# Nanobody substitutions against a CheY-like receiver domain

The target is a CheY-like response regulator receiver domain protein from Methanomicrobiales.

Target sequence: MSGILVVDDKPAHRDQIAEILTNAGYLVTGKASSGAEAITMFHQMEPDLVTLDLIMPDMNGMDLLRIMKGTSPMVSFLICTSICHEMIADLAKRSGADALFHKPISDSSLLAAVSKILGAPHQEKEA

Starting nanobody, numbered sequentially along the chain: DVQLVESGGGLVQPGGSLRLSCAASESSSSILKVAWYRQGPGEQRELVAVINRWGITEYADSVKGRFTISRDNAKNMVYLLMSNLRPEDTAVYYCNRNRHSPWGQGTQVTVSS

This is the structural model for those sequences.
Amino acid sequence: MSGILVVDDKPAHRDQIAEILTNAGYLVTGKASSGAEAITMFHQMEPDLVTLDLIMPDMNGMDLLRIMKGTSPMVSFLICTSICHEMIADLAKRSGADALFHKPISDSSLLAAVSKILGAPHQEKEA
Amino acid sequence: DVQLVESGGGLVQPGGSLRLSCAASESSSSILKVAWYRQGPGEQRELVAVINRWGITEYADSVKGRFTISRDNAKNMVYLLMSNLRPEDTAVYYCNRNRHSPWGQGTQVTVSS
Repeated sequence: MSGILVVDDKPAHRDQIAEILTNAGYLVTGKASSGAEAITMFHQMEPDLVTLDLIMPDMNGMDLLRIMKGTSPMVSFLICTSICHEMIADLAKRSGADALFHKPISDSSLLAAVSKILGAPHQEKEA
Repeated sequence: DVQLVESGGGLVQPGGSLRLSCAASESSSSILKVAWYRQGPGEQRELVAVINRWGITEYADSVKGRFTISRDNAKNMVYLLMSNLRPEDTAVYYCNRNRHSPWGQGTQVTVSS
């Protein structure tokens, strides 16, 4: 079963993303509030998809992306950010993000991106 | 779930080249992120190369500089060009979207001295 790690330092945003995903039937294996916590959970939980915000209190989200991708290239990374700048979108692509979308998060746009990456959630429950 | 089909394997001499192909079993399915893996005799399956939807690639250290993963969006195909092949590259090669997707039969590559 594919697991999702949600990384966002704002509890309301982190919980919103996790709720959208779990209500749709995806498995959220962890929620991290900082880059350091995300790295720890990433190694412990071995998720298949990470959603992450670029702005965090302890590190740049692009650096976090590079760290996690460097050790696990097959994991998919979905950037969720308030930053609306073409240079940031291009940098995320070059850093290995698999998708990028802007806050505020809509249920439909998040689920569309996740389903394109992981496929439909109900099929992952079958033995 | 979408299954990917491997082809293009064969017998080749050391130093030779082969190009493997990876095709989706259903043409309407998007191939967003694909990896090539290989499994040698008595070995665990290991990651070889990855390409994402925008063409960003990563390679295992053991193949860096010799293998090239690429994609052709018009044909919905992913390729692995293997150059300067060595006997240790002998394996069944698989492509897959993620570790939880069904594995194909793979394609055998044999590099004989």

All structures and effects here are computed, with each outcome drawn from a comparison of predicted interfaces rather than a measurement.

## Mutant 1: L32->S + V50->A

This pair is expected to hurt, so the starting nanobody remains the parent sequence, the one carried forward. In CDR1, L32 rests against target K116 and I117, which serine only grazes. In CDR2, V50 covers target P73 and M74, while alanine makes no lasting contact. Both substitutions remove nonpolar surface, which probably explains the loss.

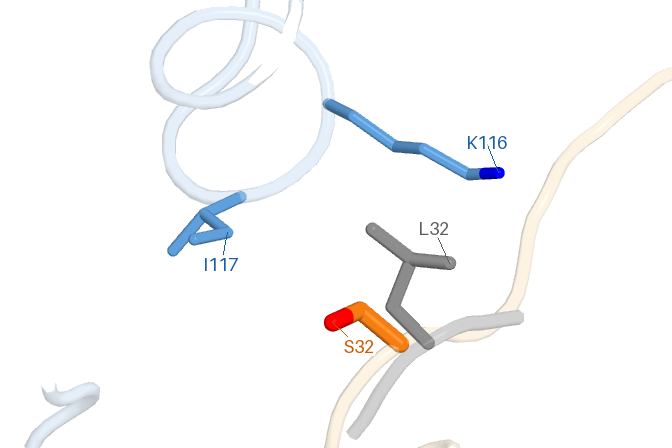
L32->S beside target K116 and I117, with the old side chain gray, the new one orange and target residues blue. Dashes in these pictures mark polar contacts in a single prediction; the text goes by what most predictions agree on, which may be fewer bonds.

## Mutant 2: A35->S + N52->L

The modelled interface deteriorates sharply, and the nanobody can no longer be placed reliably. A35 in CDR1 touches target M74, and N52 in CDR2 lies near target G96, A97 and D98. A hydroxyl beside methionine and a leucine beside aspartate are both plausible mismatches.

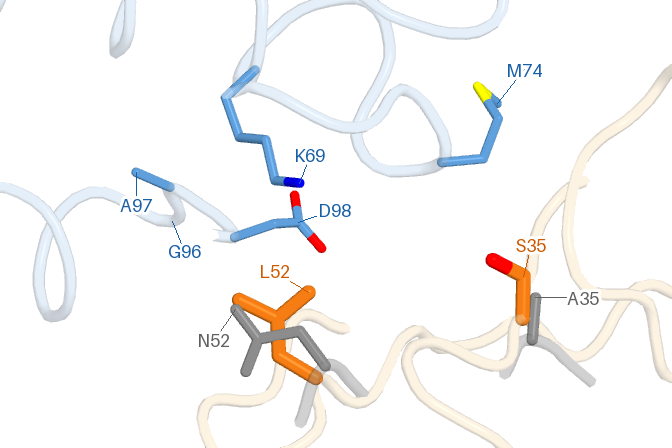
N52->L and A35->S with target K69, M74, G96, A97 and D98.

## Mutant 3: N96->D + R99->F

Predicted binding is weaker. In CDR3, R99 forms salt bridges with target E46 and D48 and hydrogen-bonds to the E46 backbone. Phenylalanine can do neither and meets target L118 in a shifted pose. Binder D96 trades asparagine's faint contact with target M74 for a salt bridge to K125, while binder V50 leaves target P73. The new contacts apparently fail to compensate.

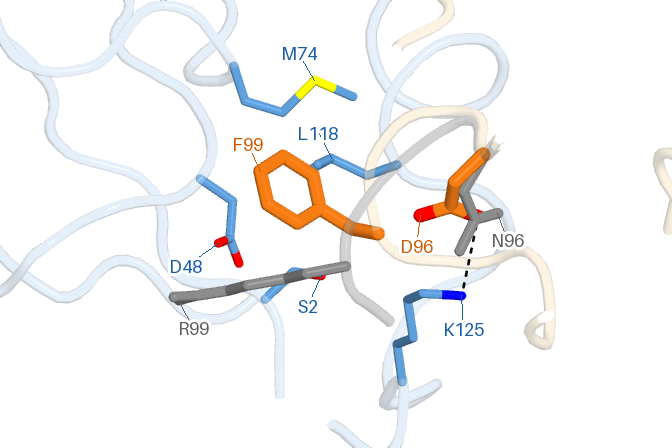
R99->F and N96->D near target D48, L118 and K125, with the old binder laid onto the new pose.

## Mutant 4: K33->R + R99->P

These substitutions are predicted to diminish binding greatly, leaving no trustworthy pose. K33 in CDR1 hydrogen-bonds to the backbone of target P73 and V75, lies against M74 and pairs with D98. Arginine keeps the charge but may not fit there, while proline removes binder R99's salt bridges and restricts CDR3.

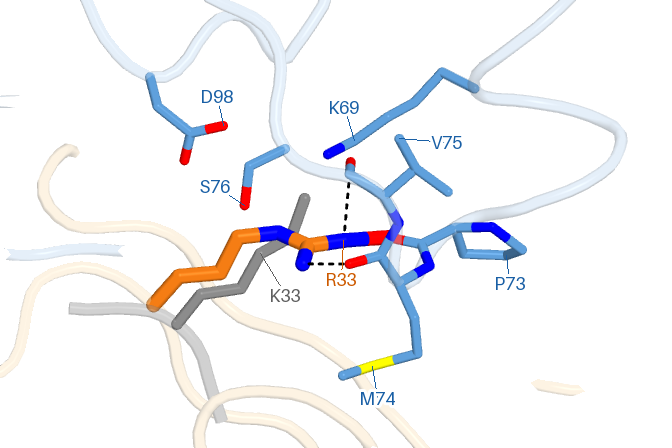
K33->R with target P73, M74, V75 and D98.

## Mutant 5: A35->V + W54->F

The modelled interface improves, making this the new parent sequence. Binder V35 keeps the contact with target M74, perhaps filling the space better. F54 in CDR2 still meets target K93 and D98 but exchanges A97 for A99.

Binder L47 and R99 also reach target M74, and binder H100 settles against target D48. Binder V50 loses M74, and R99 loses its E46 salt bridge. Neither substitution can be credited alone.

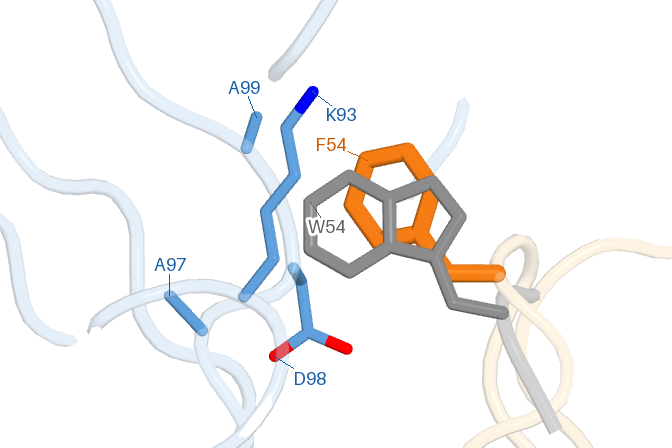
W54->F with target K93, A97, D98 and A99.

## Mutant 6: N98->Y + H100->L

Predicted binding is much weaker, with no dependable placement. Both original CDR3 residues contact target D48, and H100 also touches target M1 and S2. Leucine cannot reproduce H100's hydrogen bond to D48, and tyrosine may crowd the site.

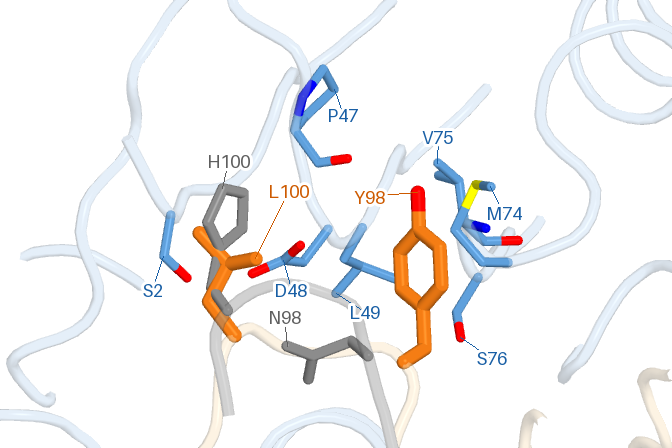
N98->Y and H100->L near target S2, D48 and M74, with the variant laid onto the earlier pose.

## Mutant 7: V35->D + R53->Y + F54->Y + N98->W

This combination is expected to hurt badly, and the pose becomes uncertain. Replacing binder V35 puts a charge beside nonpolar target M74, a likely liability. The other substitutions alter the CDR2 surface facing target D98 and A99 and add bulk beside target D48, so the cause cannot be isolated.

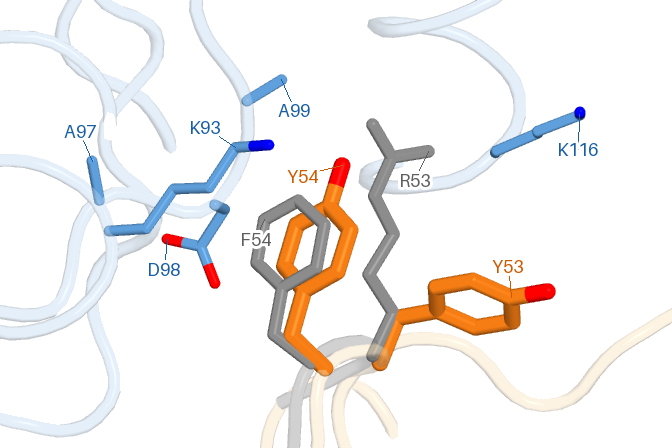
F54->Y and R53->Y near target K93, D98 and A99, with the variant laid onto the earlier pose.

## Mutant 8: F54->A + I56->Y

The modelled interface deteriorates severely, yielding no credible arrangement. Alanine removes the ring that binder F54 lays against target K93, D98 and A99. A new ring at CDR2 position 56, where isoleucine only brushes target K93 and R94, apparently cannot replace it.

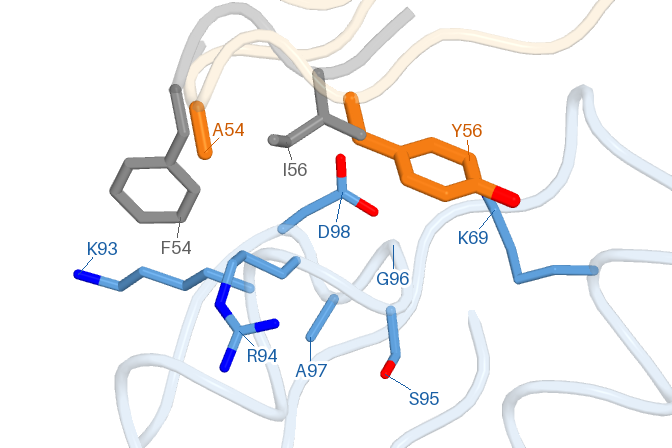
I56->Y and F54->A with target K93, R94, A97 and D98.

## Mutant 9: E58->D + N98->H

This pair is predicted to boost binding and becomes the parent sequence. In CDR2, E58 contacts only target P73 at this stage, whereas D58 also forms a salt bridge with target K69. Binder H98 keeps asparagine's contact with target D48, adds a hydrogen bond to it and reaches L118. Either gain could contribute.

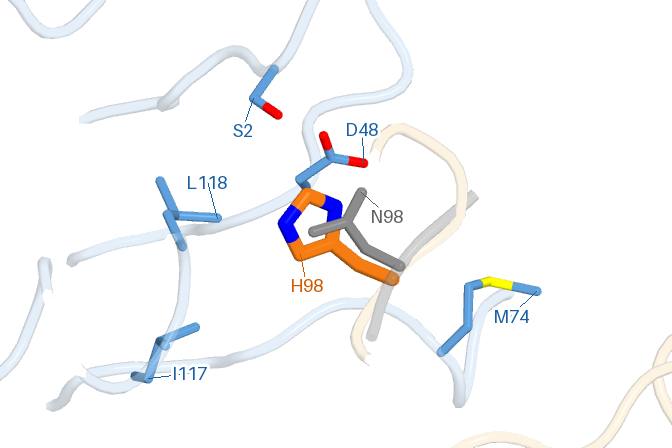
N98->H with target D48, M74, I117 and L118.

## Mutant 10: I56->D + D58->E + R97->S + R99->G

Predicted binding is far weaker, and no pose is convincing. CDR3 loses two arginines: R97 skirts target K116 through G119, and R99 currently touches target M74. CDR2 gains an acid near target K93 and R94 and lengthens the one paired with K69. Losing so much positive charge near target E46 and D48 may matter.

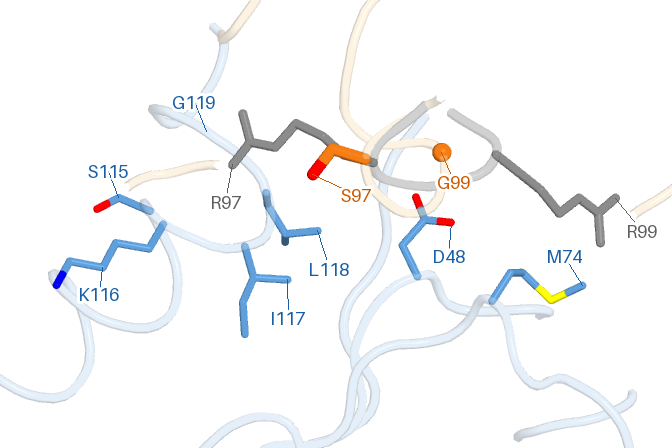
R99->G and R97->S near target D48, M74 and L118, with the variant laid onto the earlier pose.

## Mutant 11: I31->Y + T57->I

These substitutions are expected to help and enter the parent sequence. Neither original residue contacts the target consistently. Y31 in CDR1 just reaches target K116, I57 in CDR2 stays out of contact, and binder L32 loses its hold on K116. The contacts do not explain the gain.

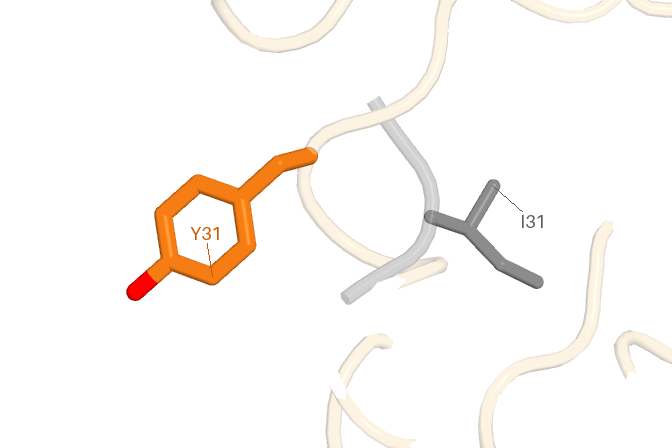
I31->Y, with no target residue close enough to be drawn.

## Mutant 12: S28->L + S29->D + R53->S + S101->A

Predicted binding is stronger, and all four join the parent sequence. Binder positions 28, 29 and 101 remain out of steady contact, and S53, like arginine, only grazes target D98.

The effect looks indirect. Binder D1 now touches target G119 and hydrogen-bonds to the A120 backbone, and the backbone of binder S27 hydrogen-bonds to target K116, although binder R99 loses contact with target E46. CDR1 may be settling differently.

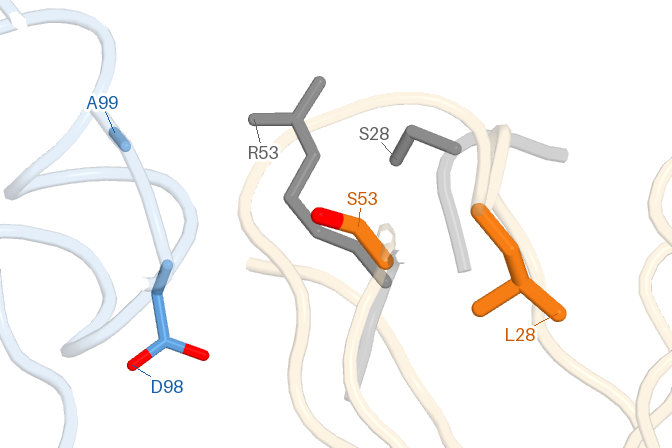
R53->S and S28->L with target D98 and A99.

## Mutant 13: V50->I + F54->W + D58->F + H98->Y

The modelled interface deteriorates markedly, despite added contacts from binder I50 to target M74 and binder Y98 to target I117. Binder W54 keeps phenylalanine's partners, but F58 forfeits the salt bridge to target K69, and Y98 hydrogen-bonds to the target L118 backbone instead of D48. Binder K33 also rearranges, approaching the like charge of K69. The polar losses probably outweigh the extra packing.

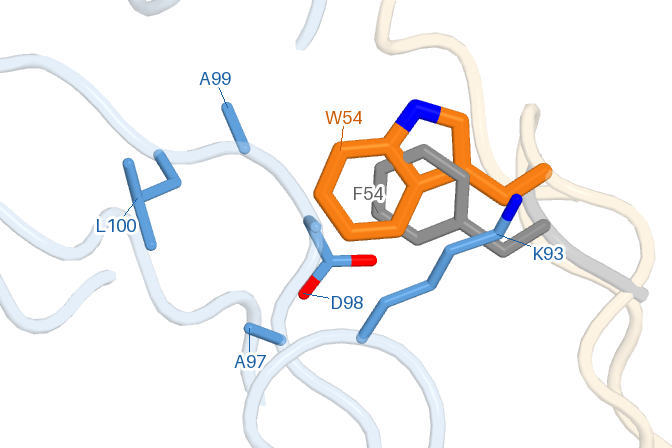
F54->W with target K93, A97, D98 and A99.

## Mutant 14: N52->H + R97->E

This pair is expected to hurt greatly, leaving the placement unresolved. In the current parent sequence, N52 hydrogen-bonds to target D98 and the A97 backbone, a geometry histidine may not match. Binder R97 hydrogen-bonds to the backbone of target I117 and L118, and a glutamate side chain cannot donate such bonds.

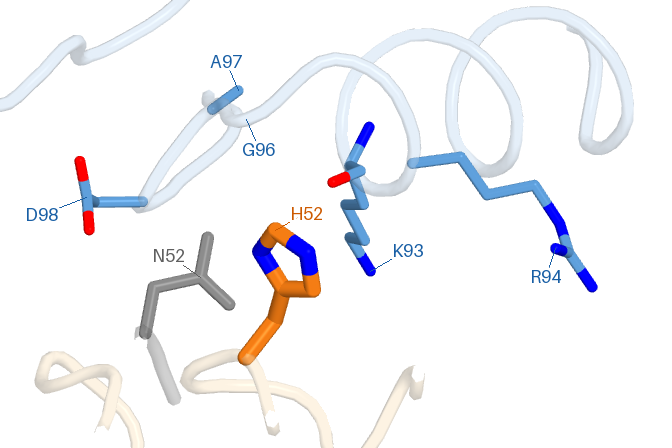
N52->H with target G96, A97 and D98.

## Mutant 15: S53->V + H100->K

The pair is predicted to diminish binding. Binder V53 stays marginal to target D98, while K100 hydrogen-bonds to target S2 instead of D48. Binder H98 also loses its bond to D48, R97 its bond to target I117, and F54 its contact with target A99. Positive charge alone seems a poor substitute for histidine.

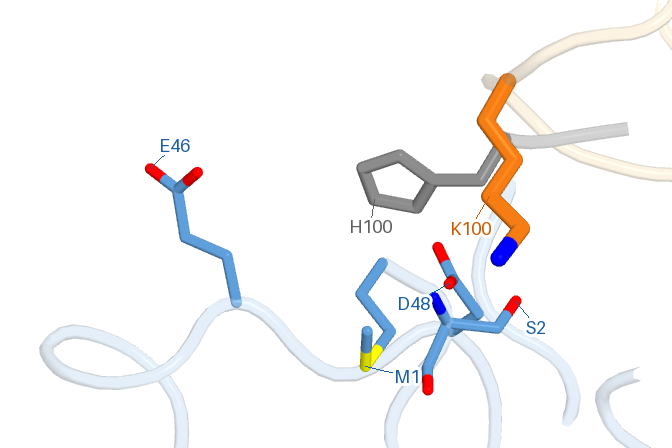
H100->K with target M1, S2, E46 and D48.

## Mutant 16: S30->I + I56->Q

Predicted binding is essentially unchanged, so the parent sequence stays. Binder position 30 only skims target K116 either way. Binder Q56 adds a hydrogen bond to target K69, and binder Y31 reaches target F101, without a clear net benefit.

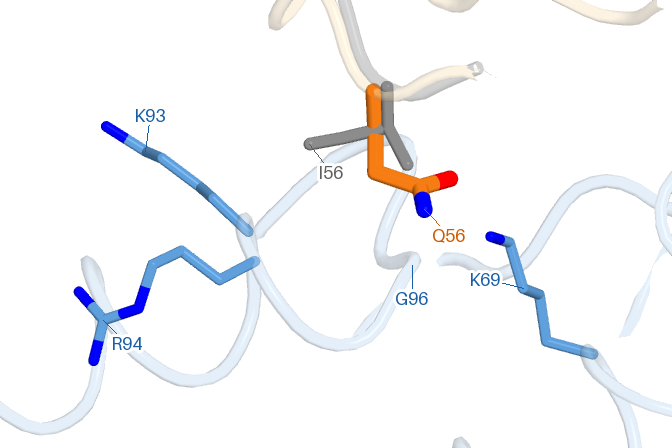
I56->Q with target K69, K93, R94 and G96.

## Mutant 17: Y31->L + R99->Y

Predicted binding is much weaker. Binder Y31 by now lies across target A99, A113, K116 and I117, whereas leucine merely brushes K116. Tyrosine loses binder R99's salt bridge to target D48 and its hydrogen bonds to the E46 and P47 backbone. Binder L32 picks up target A113 and I117, but the bonds from binder D1 and S27 disappear. Both flanks of the interface seem to loosen.

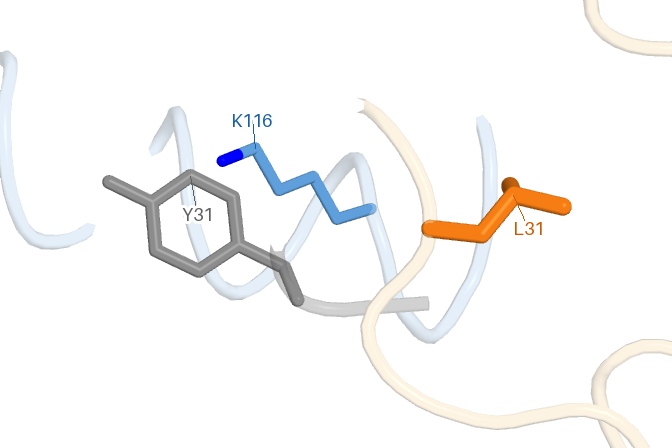
Y31->L beside target K116, with the old binder laid onto the new pose.

## Mutant 18: S53->I + R97->W

The modelled interface deteriorates substantially. Binder I53 presses against target D98, and W97 rests on target L118 without arginine's backbone hydrogen bonds. Binder D1, S27 and Y31 lose contacts, and K33 nears positively charged target K69. Nonpolar bulk probably suits these polar partners poorly.

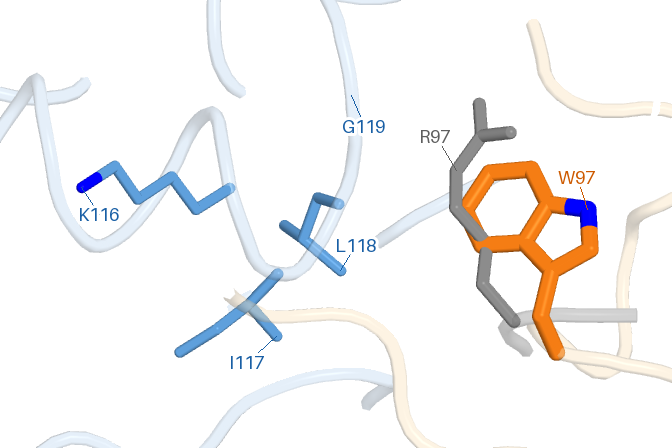
R97->W with target K116, I117, L118 and G119.

## Mutant 19: K33->I + R99->K

These substitutions are predicted to diminish binding sharply. Binder I33 keeps target M74 but loses lysine's backbone hydrogen bonds and its salt bridge to target D98. Binder K99 pairs with target E46, giving up arginine's D48 bridge and backbone bonds. The links from binder D58 to target K69 and from binder R97 to target I117 also vanish, suggesting wider disruption.

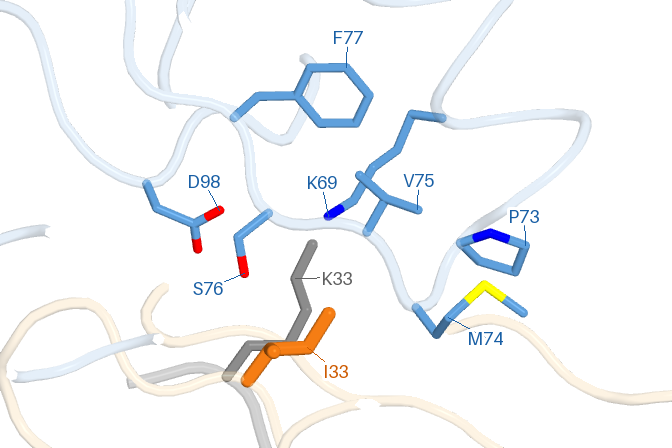
K33->I with target P73, M74, V75 and D98.

## What the predictions favor

The best design is mutant 12, which also carries the substitutions of mutants 5, 9 and 11. Its interface is confidently modelled, and its predicted binding is far stronger than the starting nanobody's.

Final sequence: DVQLVESGGGLVQPGGSLRLSCAASESLDSYLKVVWYRQGPGEQRELVAVINSFGIIDYADSVKGRFTISRDNAKNMVYLLMSNLRPEDTAVYYCNRHRHAPWGQGTQVTVSS

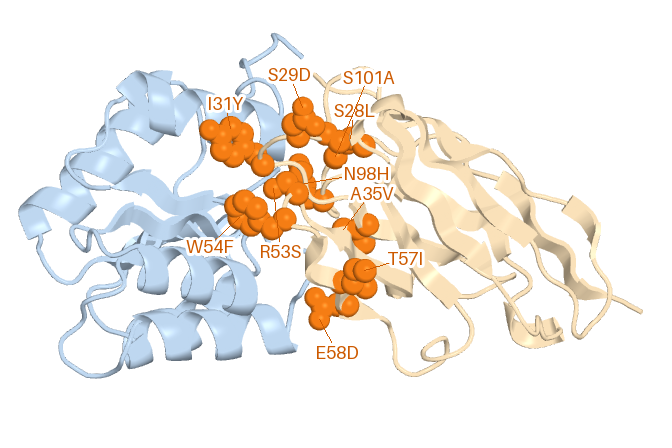
The final complex, with the target pale blue, the binder pale orange and side chains differing from the start shown as orange spheres.

Because substitutions always came in groups, individual preferences are inferences. At the centre, the predictions favor binder K33 bonding to the target P73 and V75 backbone and to D98, with nonpolar V35, L47 and V50 covering target P73 and M74.

In CDR2, they favor a small hydrogen-bonding N52 for target A97 and D98, an aromatic F54 against target K93 and A99, and an acidic D58 for target K69. In CDR3, they favor hydrogen-bond donors: H98, R99 and H100 around target D48, and R97 at the backbone of target I117 and L118. Binder Y31 and L32 supply ring and aliphatic surface against the target helix bearing K116.

The things to avoid are polar side chains at binder position 35, shrinking the residues that cover nonpolar patches, and trading salt bridges or hydrogen bonds for hydrophobic bulk. Even swaps that keep the charge at binder K33 or R99 appear only in mutants with much weaker predicted binding.